Student: This site on HigA, an addiction module antidote protein from the Terrabacteria group, mixes charged and polar groups with a tyrosine and small nonpolar side chains. How does a minibinder cover such a surface while satisfying the groups it takes away from water?

The target is: MDKFIPTPTISEILKEEFMEPLGLSAYRLAKDIHVPVSRIQEILNGTRAISADTSLRLAKYFNVSEGYFLRLQMDVDLRTAKHSAGMEEVLSSIDHCNALEPVDCQ

The starting binder is: MSEEEKKKEIERIDKIFDELFAEGDKLFEELEKAGVSEEELEKGAERMFRAIVREKDEALEALQ

The two are predicted to dock like this:
């Protein structure tokens, strides 16, 4: 049984959950949040990460919490990094910092 | 190509495309002031910037 559950990208979430239901084009969105149209196009194409500045503007515009888009991007980025080639092996090769004993958690 | 030459070439490509993006954004601002419809602005901007993004990605990929 296939257990793969794909995580939507930040561009998919922005387009499908926010822009399409509201009938917003990249042009209109960019004008309304006062950023270059090219930036929104690059974000929607998946070739540009959302900056903190852009995230705040989007959060204000869509009336969600300030960190909403940054948290979504962070979640996607972490999953992508964890599943990248060789990352599991790299992490297995890293030991906990010995200087933290006996409080190695904090 | 050396790693140093790759880094310089990537920076050169980034600068060229940043300038193209800026010129495109200015063009559409001028078209809006000239009274071009919002529908035409939206369609034109999507086509142009998508093409520029594709060209940039292809140029960067060719260096890999």
């Amino acid at each position: 049984m296939d257990k793969f559950i794909p995580t939507p990208t930040i561009s998919e979430i922005l387009k499908e959950e926010f822009m399409e239901p509201l009938g917003l084009s990249a042009y209109r969105l960019a004008k309304d949040i006062h950023v270059p149209v090219s930036r929104i196009q690059e974000i929607l194409n998946g070739t540009r990460a959302i900056s903190a500045d852009t995230s705040l503007r989007l959060a204000k515009y869509f009336n969600v919490s300030e960190g909403y888009f940054l948290r979504l991007q962070m979640d996607v980025d972490l999953r992508t990094a964890k599943h990248s080639a060789g990352m599991e092996e790299v992490l297995s090769s890293i030991d906990h910092c010995n200087a933290l004993e006996p409080v190695d958690c904090q | 190509m050396s790693e140093e030459e790759k880094k310089k070439e990537i920076e050169r490509i980034d600068k060229i495309f940043d300038e193209l993006f800026a010129e495109g954004d200015k063009l559409f601002e001028e078209l809006e002031k000239a009274g071009v419809s919002e529908e035409e602005l939206e369609k034109g901007a999507e086509r142009m910037f998508r093409a520029i993004v594709r060209e940039k990605d292809e140029a960067l990929e060719a260096l890999q």

Tutor: We can compare each mutant with the running best. All structures and outcomes here are computed, and none is measured.

Student: Binder Leu41 rests against target Tyr27. How would Leu41 to Val change the interaction?

Tutor: It is predicted to weaken it. No reliable pose emerges, but valine may be too short to reach the ring.

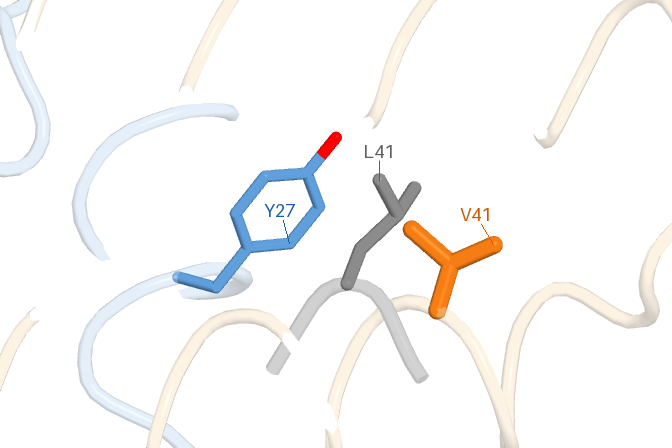
Leu41 to Val near target Tyr27, with the old side chain gray, the new one orange and the target blue. These views use one predicted model apiece and draw its polar contacts as dashes; the description keeps to bonds found in a majority of the models.

Student: Binder Lys6 has no steady target contact. Does Lys6 to Ile gain or lose affinity?

Tutor: Neither; predicted affinity is about the same. Isoleucine finds no partner either, and Lys6 stays.

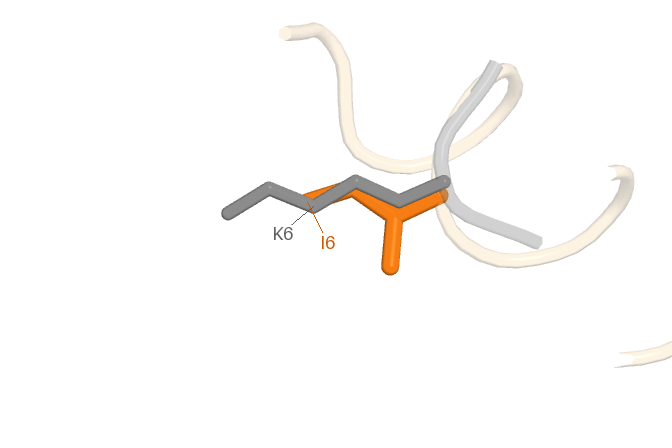
Lys6 to Ile, with the old binder overlaid on the new pose and no target residue close enough to draw.

Student: Binder Asp25 hydrogen-bonds to target Ser38 and the backbone of Val37 and Ser38. Binder Glu42 bonds to target Ser25 and touches Tyr27. True or false: Asp25 to Met with Glu42 to Pro boosts affinity.

Tutor: False; predicted affinity falls sharply, and the pose is uncertain. Both swaps remove hydrogen-bonding groups, and proline may also distort the second helix.

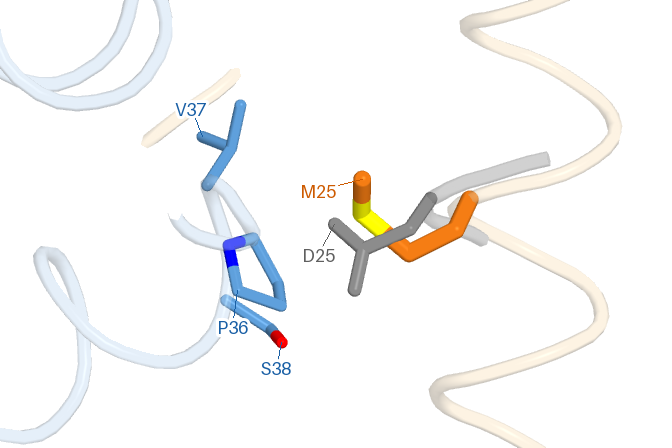
Asp25 to Met, overlaid on the earlier pose by target Pro36, Val37 and Ser38.

Student: Binder Phe21 lies against target Ser38 and Glu42, while binder Asp57 grazes target Thr47. Would Phe21 to Lys with Asp57 to Asn compromise the hold?

Tutor: Yes, the modelled hold weakens, with no dependable placement. Lost nonpolar packing is plausible, though the two effects cannot be separated.

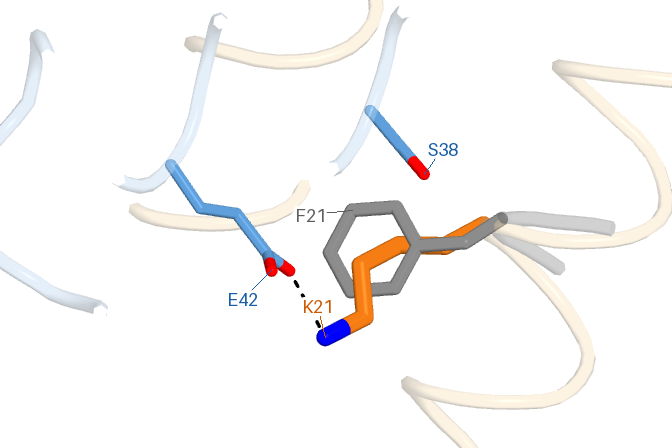
Phe21 to Lys beside target Ser38 and Glu42.

Student: Binder Asp25 bonds to target Val37 and Ser38, Leu41 meets target Tyr27, and Glu46 brushes target Gln41. What would Asp25 to Leu, Leu41 to Lys and Glu46 to Asp do together?

Tutor: They would greatly weaken predicted binding. The new contacts are unclear, but hydrogen bonding and ring packing probably both suffer.

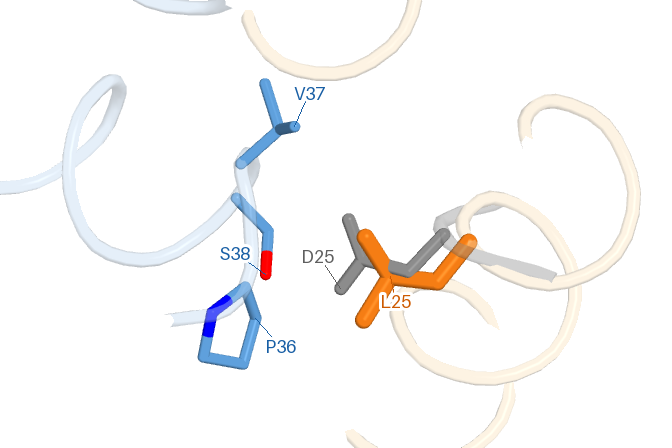
Asp25 to Leu, overlaid on the earlier pose by target Pro36, Val37 and Ser38.

Student: Binder Glu38 forms a salt bridge with target Arg28, and binder Phe49 covers target Val37, Ser38 and Gln41. Does Glu38 to Gln with Phe49 to Trp gain or lose affinity?

Tutor: It loses a great deal of predicted affinity and has no convincing pose. The missing charge, the larger ring or both could be responsible.

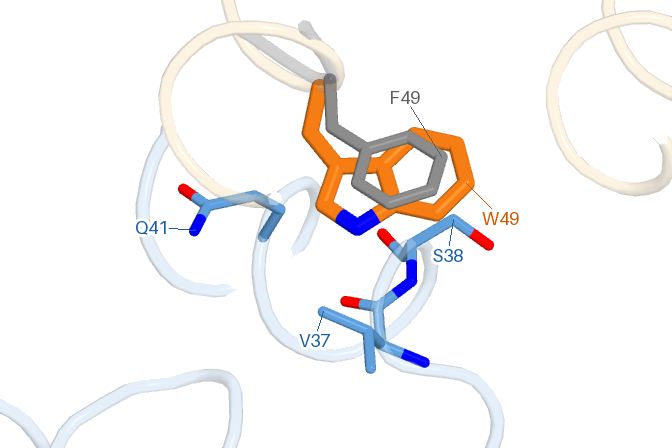
Phe49 to Trp, overlaid on the earlier pose by target Val37, Ser38 and Gln41.

Student: Binder Glu42 bonds to target Ser25 and leans on Tyr27. True or false: Glu42 to Asp boosts affinity.

Tutor: True, predicted affinity rises, making this the running best. Aspartate still touches both but trades the Ser25 bond for bonds to the target backbone at Ala26 and Tyr27. Its shorter reach may suit those backbone NH groups.

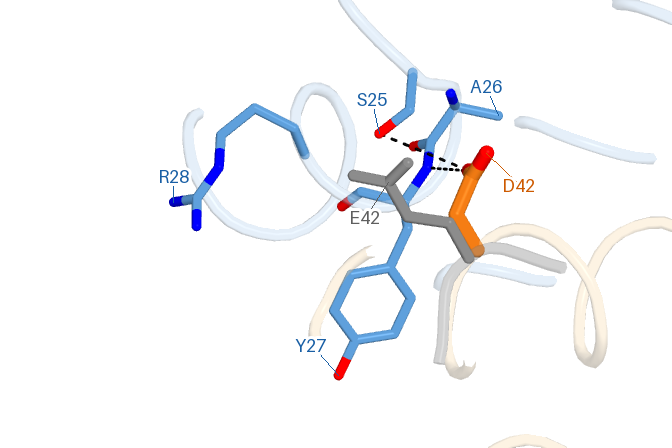
Glu42 to Asp beside target Ser25, Ala26, Tyr27 and Arg28.

Student: Would Phe21 to Leu, where the binder meets target Ser38 and Glu42, compromise the hold?

Tutor: Unlikely; the predicted hold tightens, and the swap is kept. Leucine retains both contacts, while binder Ala45 now touches target Val37 and makes a backbone hydrogen bond with target Gln41. A smaller nonpolar residue may let the helices settle better, although the bonds to target Val37 and Ala26 disappear.

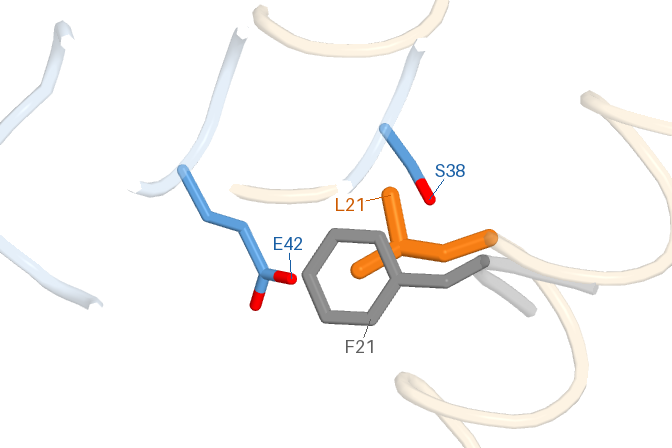
Phe21 to Leu beside target Ser38 and Glu42.

Student: Binder Asp25 now touches target Pro36 and bonds to the side chain and backbone of Ser38. How would Asp25 to Asn change things?

Tutor: It would weaken predicted binding greatly. Asparagine keeps those bonds, so they do not explain the drop. The negative charge may matter, since a carboxylate suits the exposed NH groups at the start of a helix.

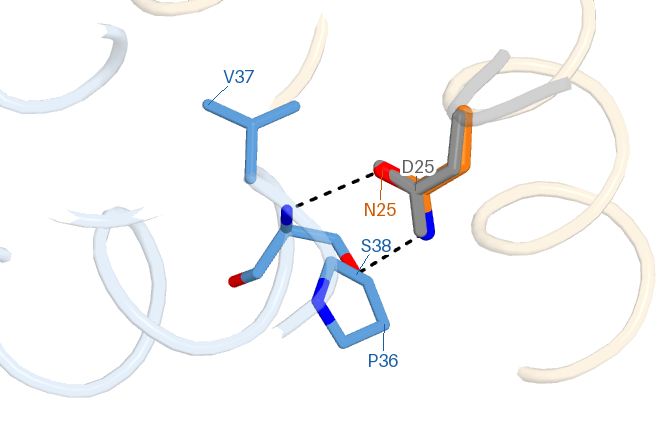
Asp25 to Asn beside target Pro36, Val37 and Ser38.

Student: Binder Phe49 now sits against target Gln41, Glu42 and Asn45. Does Phe49 to Leu gain or lose affinity?

Tutor: It loses predicted affinity. Leucine reaches the same residues, but perhaps covers them less fully than a flat ring. Binder Ala45 also loses its bond to target Gln41.

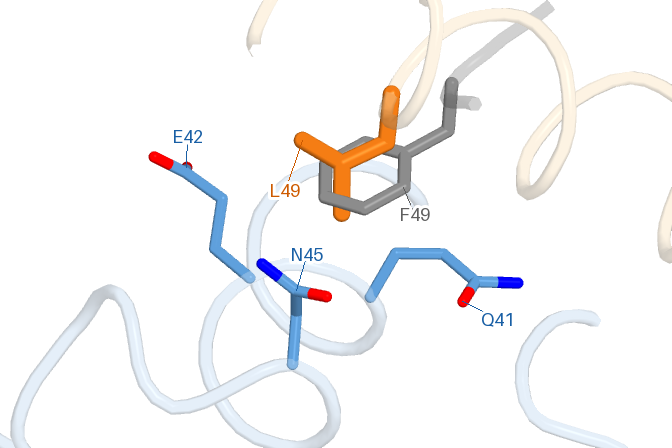
Phe49 to Leu beside target Gln41, Glu42 and Asn45.

Student: Binder Glu38 pairs with target Arg28, and binder Ala45 contacts target Val37 and Gln41. True or false: Glu38 to Leu with Ala45 to Gly boosts affinity.

Tutor: False; computed affinity drops steeply, leaving the pose unresolved. Leucine cannot form the salt bridge, and glycine may cost both packing and helix stability.

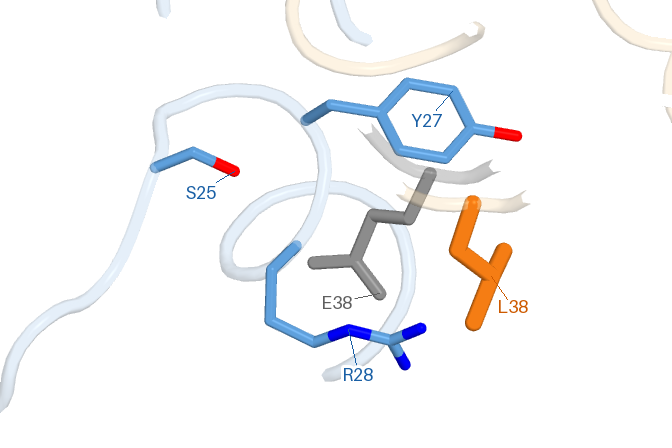
Glu38 to Leu beside target Ser25, Tyr27 and Arg28.

Student: Binder Leu21 touches target Ser38 and Glu42, and binder Asp25 bonds to that serine. Would Leu21 to Tyr with Asp25 to Leu compromise the hold?

Tutor: Yes, severely in the prediction, with no trustworthy pose. Tyrosine might crowd the site, while leucine removes the bonding carboxylate.

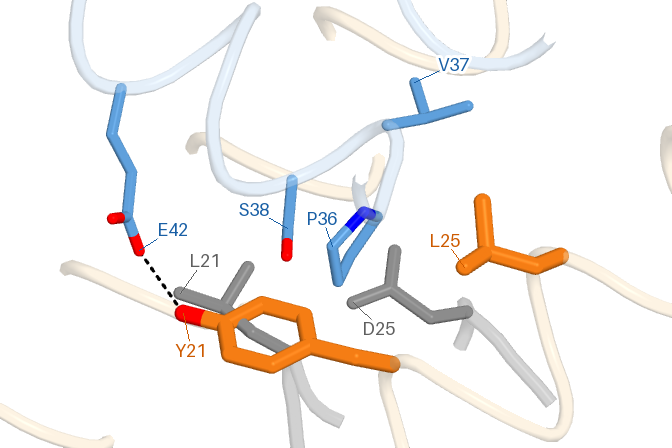
Leu21 to Tyr and Asp25 to Leu beside target Pro36, Val37, Ser38 and Glu42.

Student: How would Asp25 to Leu alone, at its contact with target Pro36 and Ser38, change the interaction?

Tutor: It would greatly weaken modelled binding, again without a clear placement. This swap is damaging by itself, probably because it leaves the target's polar groups without a partner.

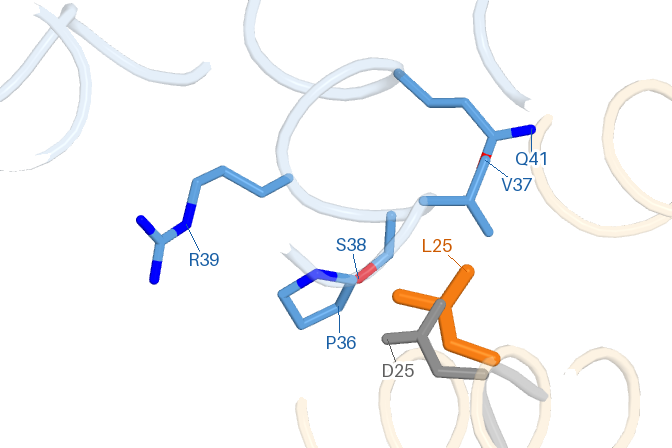
Asp25 to Leu, overlaid on the earlier pose by target Pro36, Val37, Ser38, Arg39 and Gln41.

Student: Binder Asp42 touches target Ser25 and bonds to the Tyr27 backbone. Does Asp42 to Lys gain or lose affinity?

Tutor: It is predicted to lose heavily. Its contacts are uncertain, but lysine's side chain cannot accept that hydrogen bond and may be repelled by target Arg28.

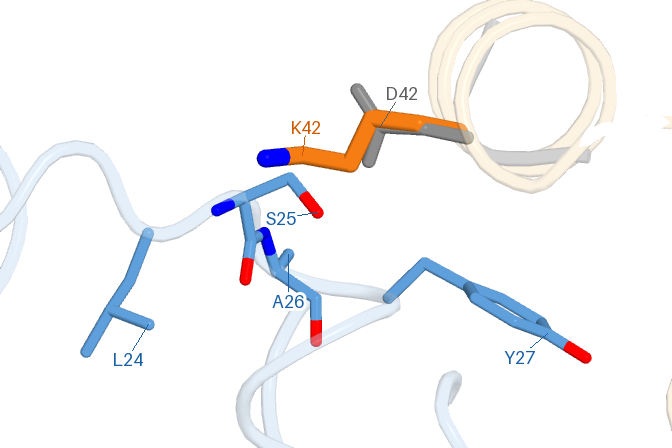
Asp42 to Lys, overlaid on the earlier pose by target Leu24, Ser25, Ala26 and Tyr27.

Student: Binder Glu32 hydrogen-bonds to target Tyr27 and forms a salt bridge with Lys31. True or false: Glu32 to Gln boosts affinity.

Tutor: False; expected affinity plunges, and no firm pose emerges. Glutamine has a similar size and can still hydrogen-bond, which suggests that the charge is important.

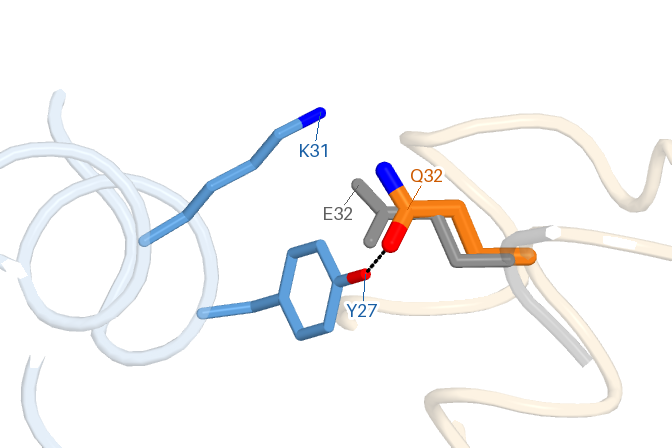
Glu32 to Gln beside target Tyr27 and Lys31.

Student: Would Glu38 to Gln alone, at the binder's salt bridge with target Arg28, compromise the hold?

Tutor: Yes, the predicted hold is far weaker and the placement doubtful. A neutral amide appears to be a poor substitute for the acid here too.

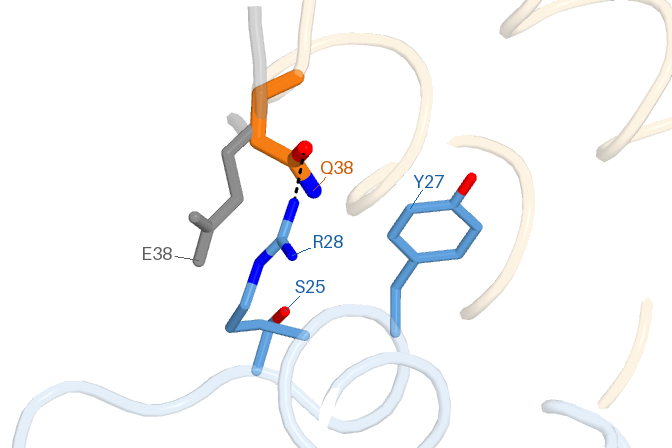
Glu38 to Gln beside target Ser25, Tyr27 and Arg28.

Student: Binder Ile10 has no steady partner, Asp42 meets target Ser25 and Tyr27, and Ala45 meets target Val37 and Gln41. How would Ile10 to Thr, Asp42 to Glu and Ala45 to Ser change the interaction?

Tutor: They are predicted to strengthen it, and all three enter the running best. Thr10 has no steady contact, binder Glu42 bonds to target Ser25 again, and Ser45 keeps the backbone bond with target Gln41 but loses Val37. These contacts do not explain the gain, and no single swap can take the credit, especially as one undoes an earlier improvement.

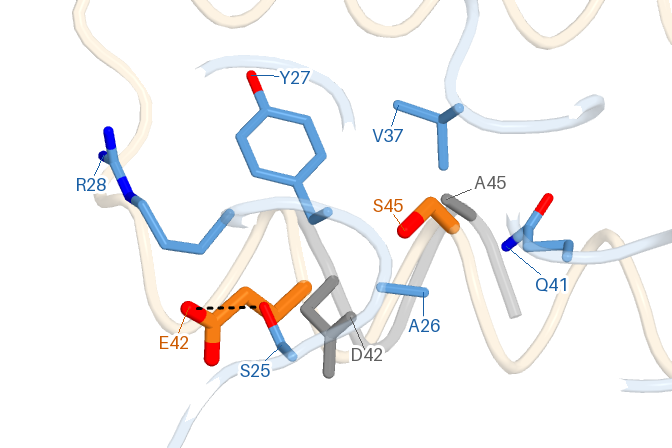
Asp42 to Glu and Ala45 to Ser with target Ser25, Ala26, Tyr27, Arg28, Val37 and Gln41.

Student: Binder Phe28 only skims target Tyr27, and binder Val53 hardly reaches target Asn45. Does Phe28 to Val with Val53 to Leu gain or lose affinity?

Tutor: It gains predicted affinity, and both swaps are kept. Val28 nestles against target Tyr27, while Leu53 spans target Gln41, Glu42 and Asn45. Binder Asp25 regains its bond to the target Val37 backbone, and binder Phe49 shifts toward that valine. Less bulk in one place and more reach in another may improve the fit.

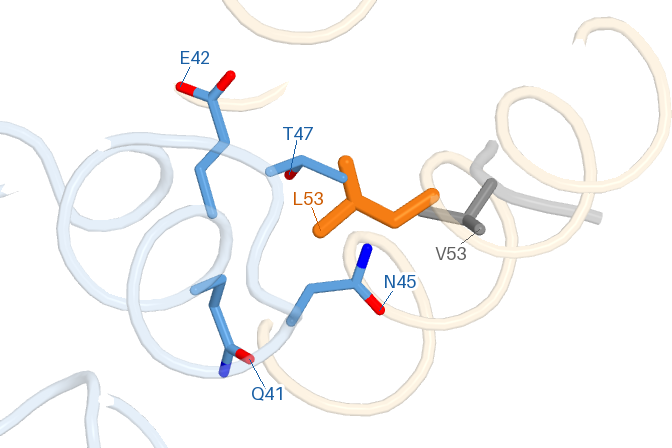
Val53 to Leu beside target Gln41, Glu42, Asn45 and Thr47.

Student: Which design is best overall?

Tutor: That mutant, which is predicted to bind far better than the start. It carries Ile10 to Thr, Phe21 to Leu, Phe28 to Val, Ala45 to Ser and Val53 to Leu, with position 42 back at glutamate.

Its sequence is: MSEEEKKKETERIDKIFDELLAEGDKLVEELEKAGVSEEELEKGSERMFRAILREKDEALEALQ

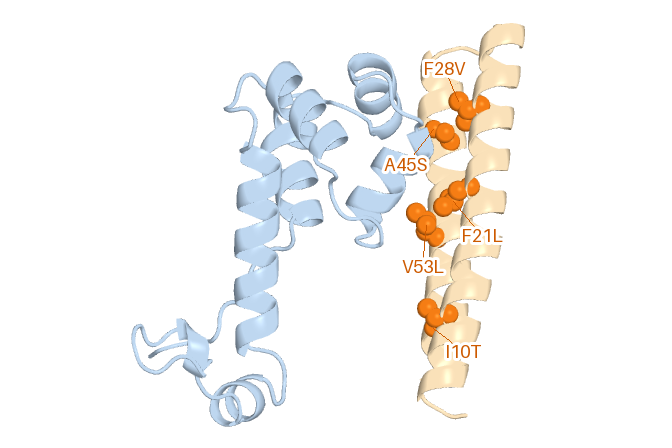
The final complex, with the target pale blue, the binder pale orange and side chains that differ from the start as orange spheres.

Student: So what does this target want from a binder?

Tutor: The predictions favor well-placed acids: binder Asp25 against target Val37 and Ser38, Glu32 facing target Lys31, Glu38 facing target Arg28, and Asp or Glu at 42 beside target Ser25 and Tyr27.

They also favor nonpolar side chains of fitting size: leucine at binder position 21 over target Ser38 and Glu42, leucine at 41 on target Tyr27, and phenylalanine at 49 across target Val37, Ser38 and Gln41. Binder Val28 and Leu53 are supported as a pair.

They argue against shrinking binder Leu41 or Phe49, placing lysine at 42, or neutralizing positions 25, 32 or 38, where even the matching amide carries a large predicted cost.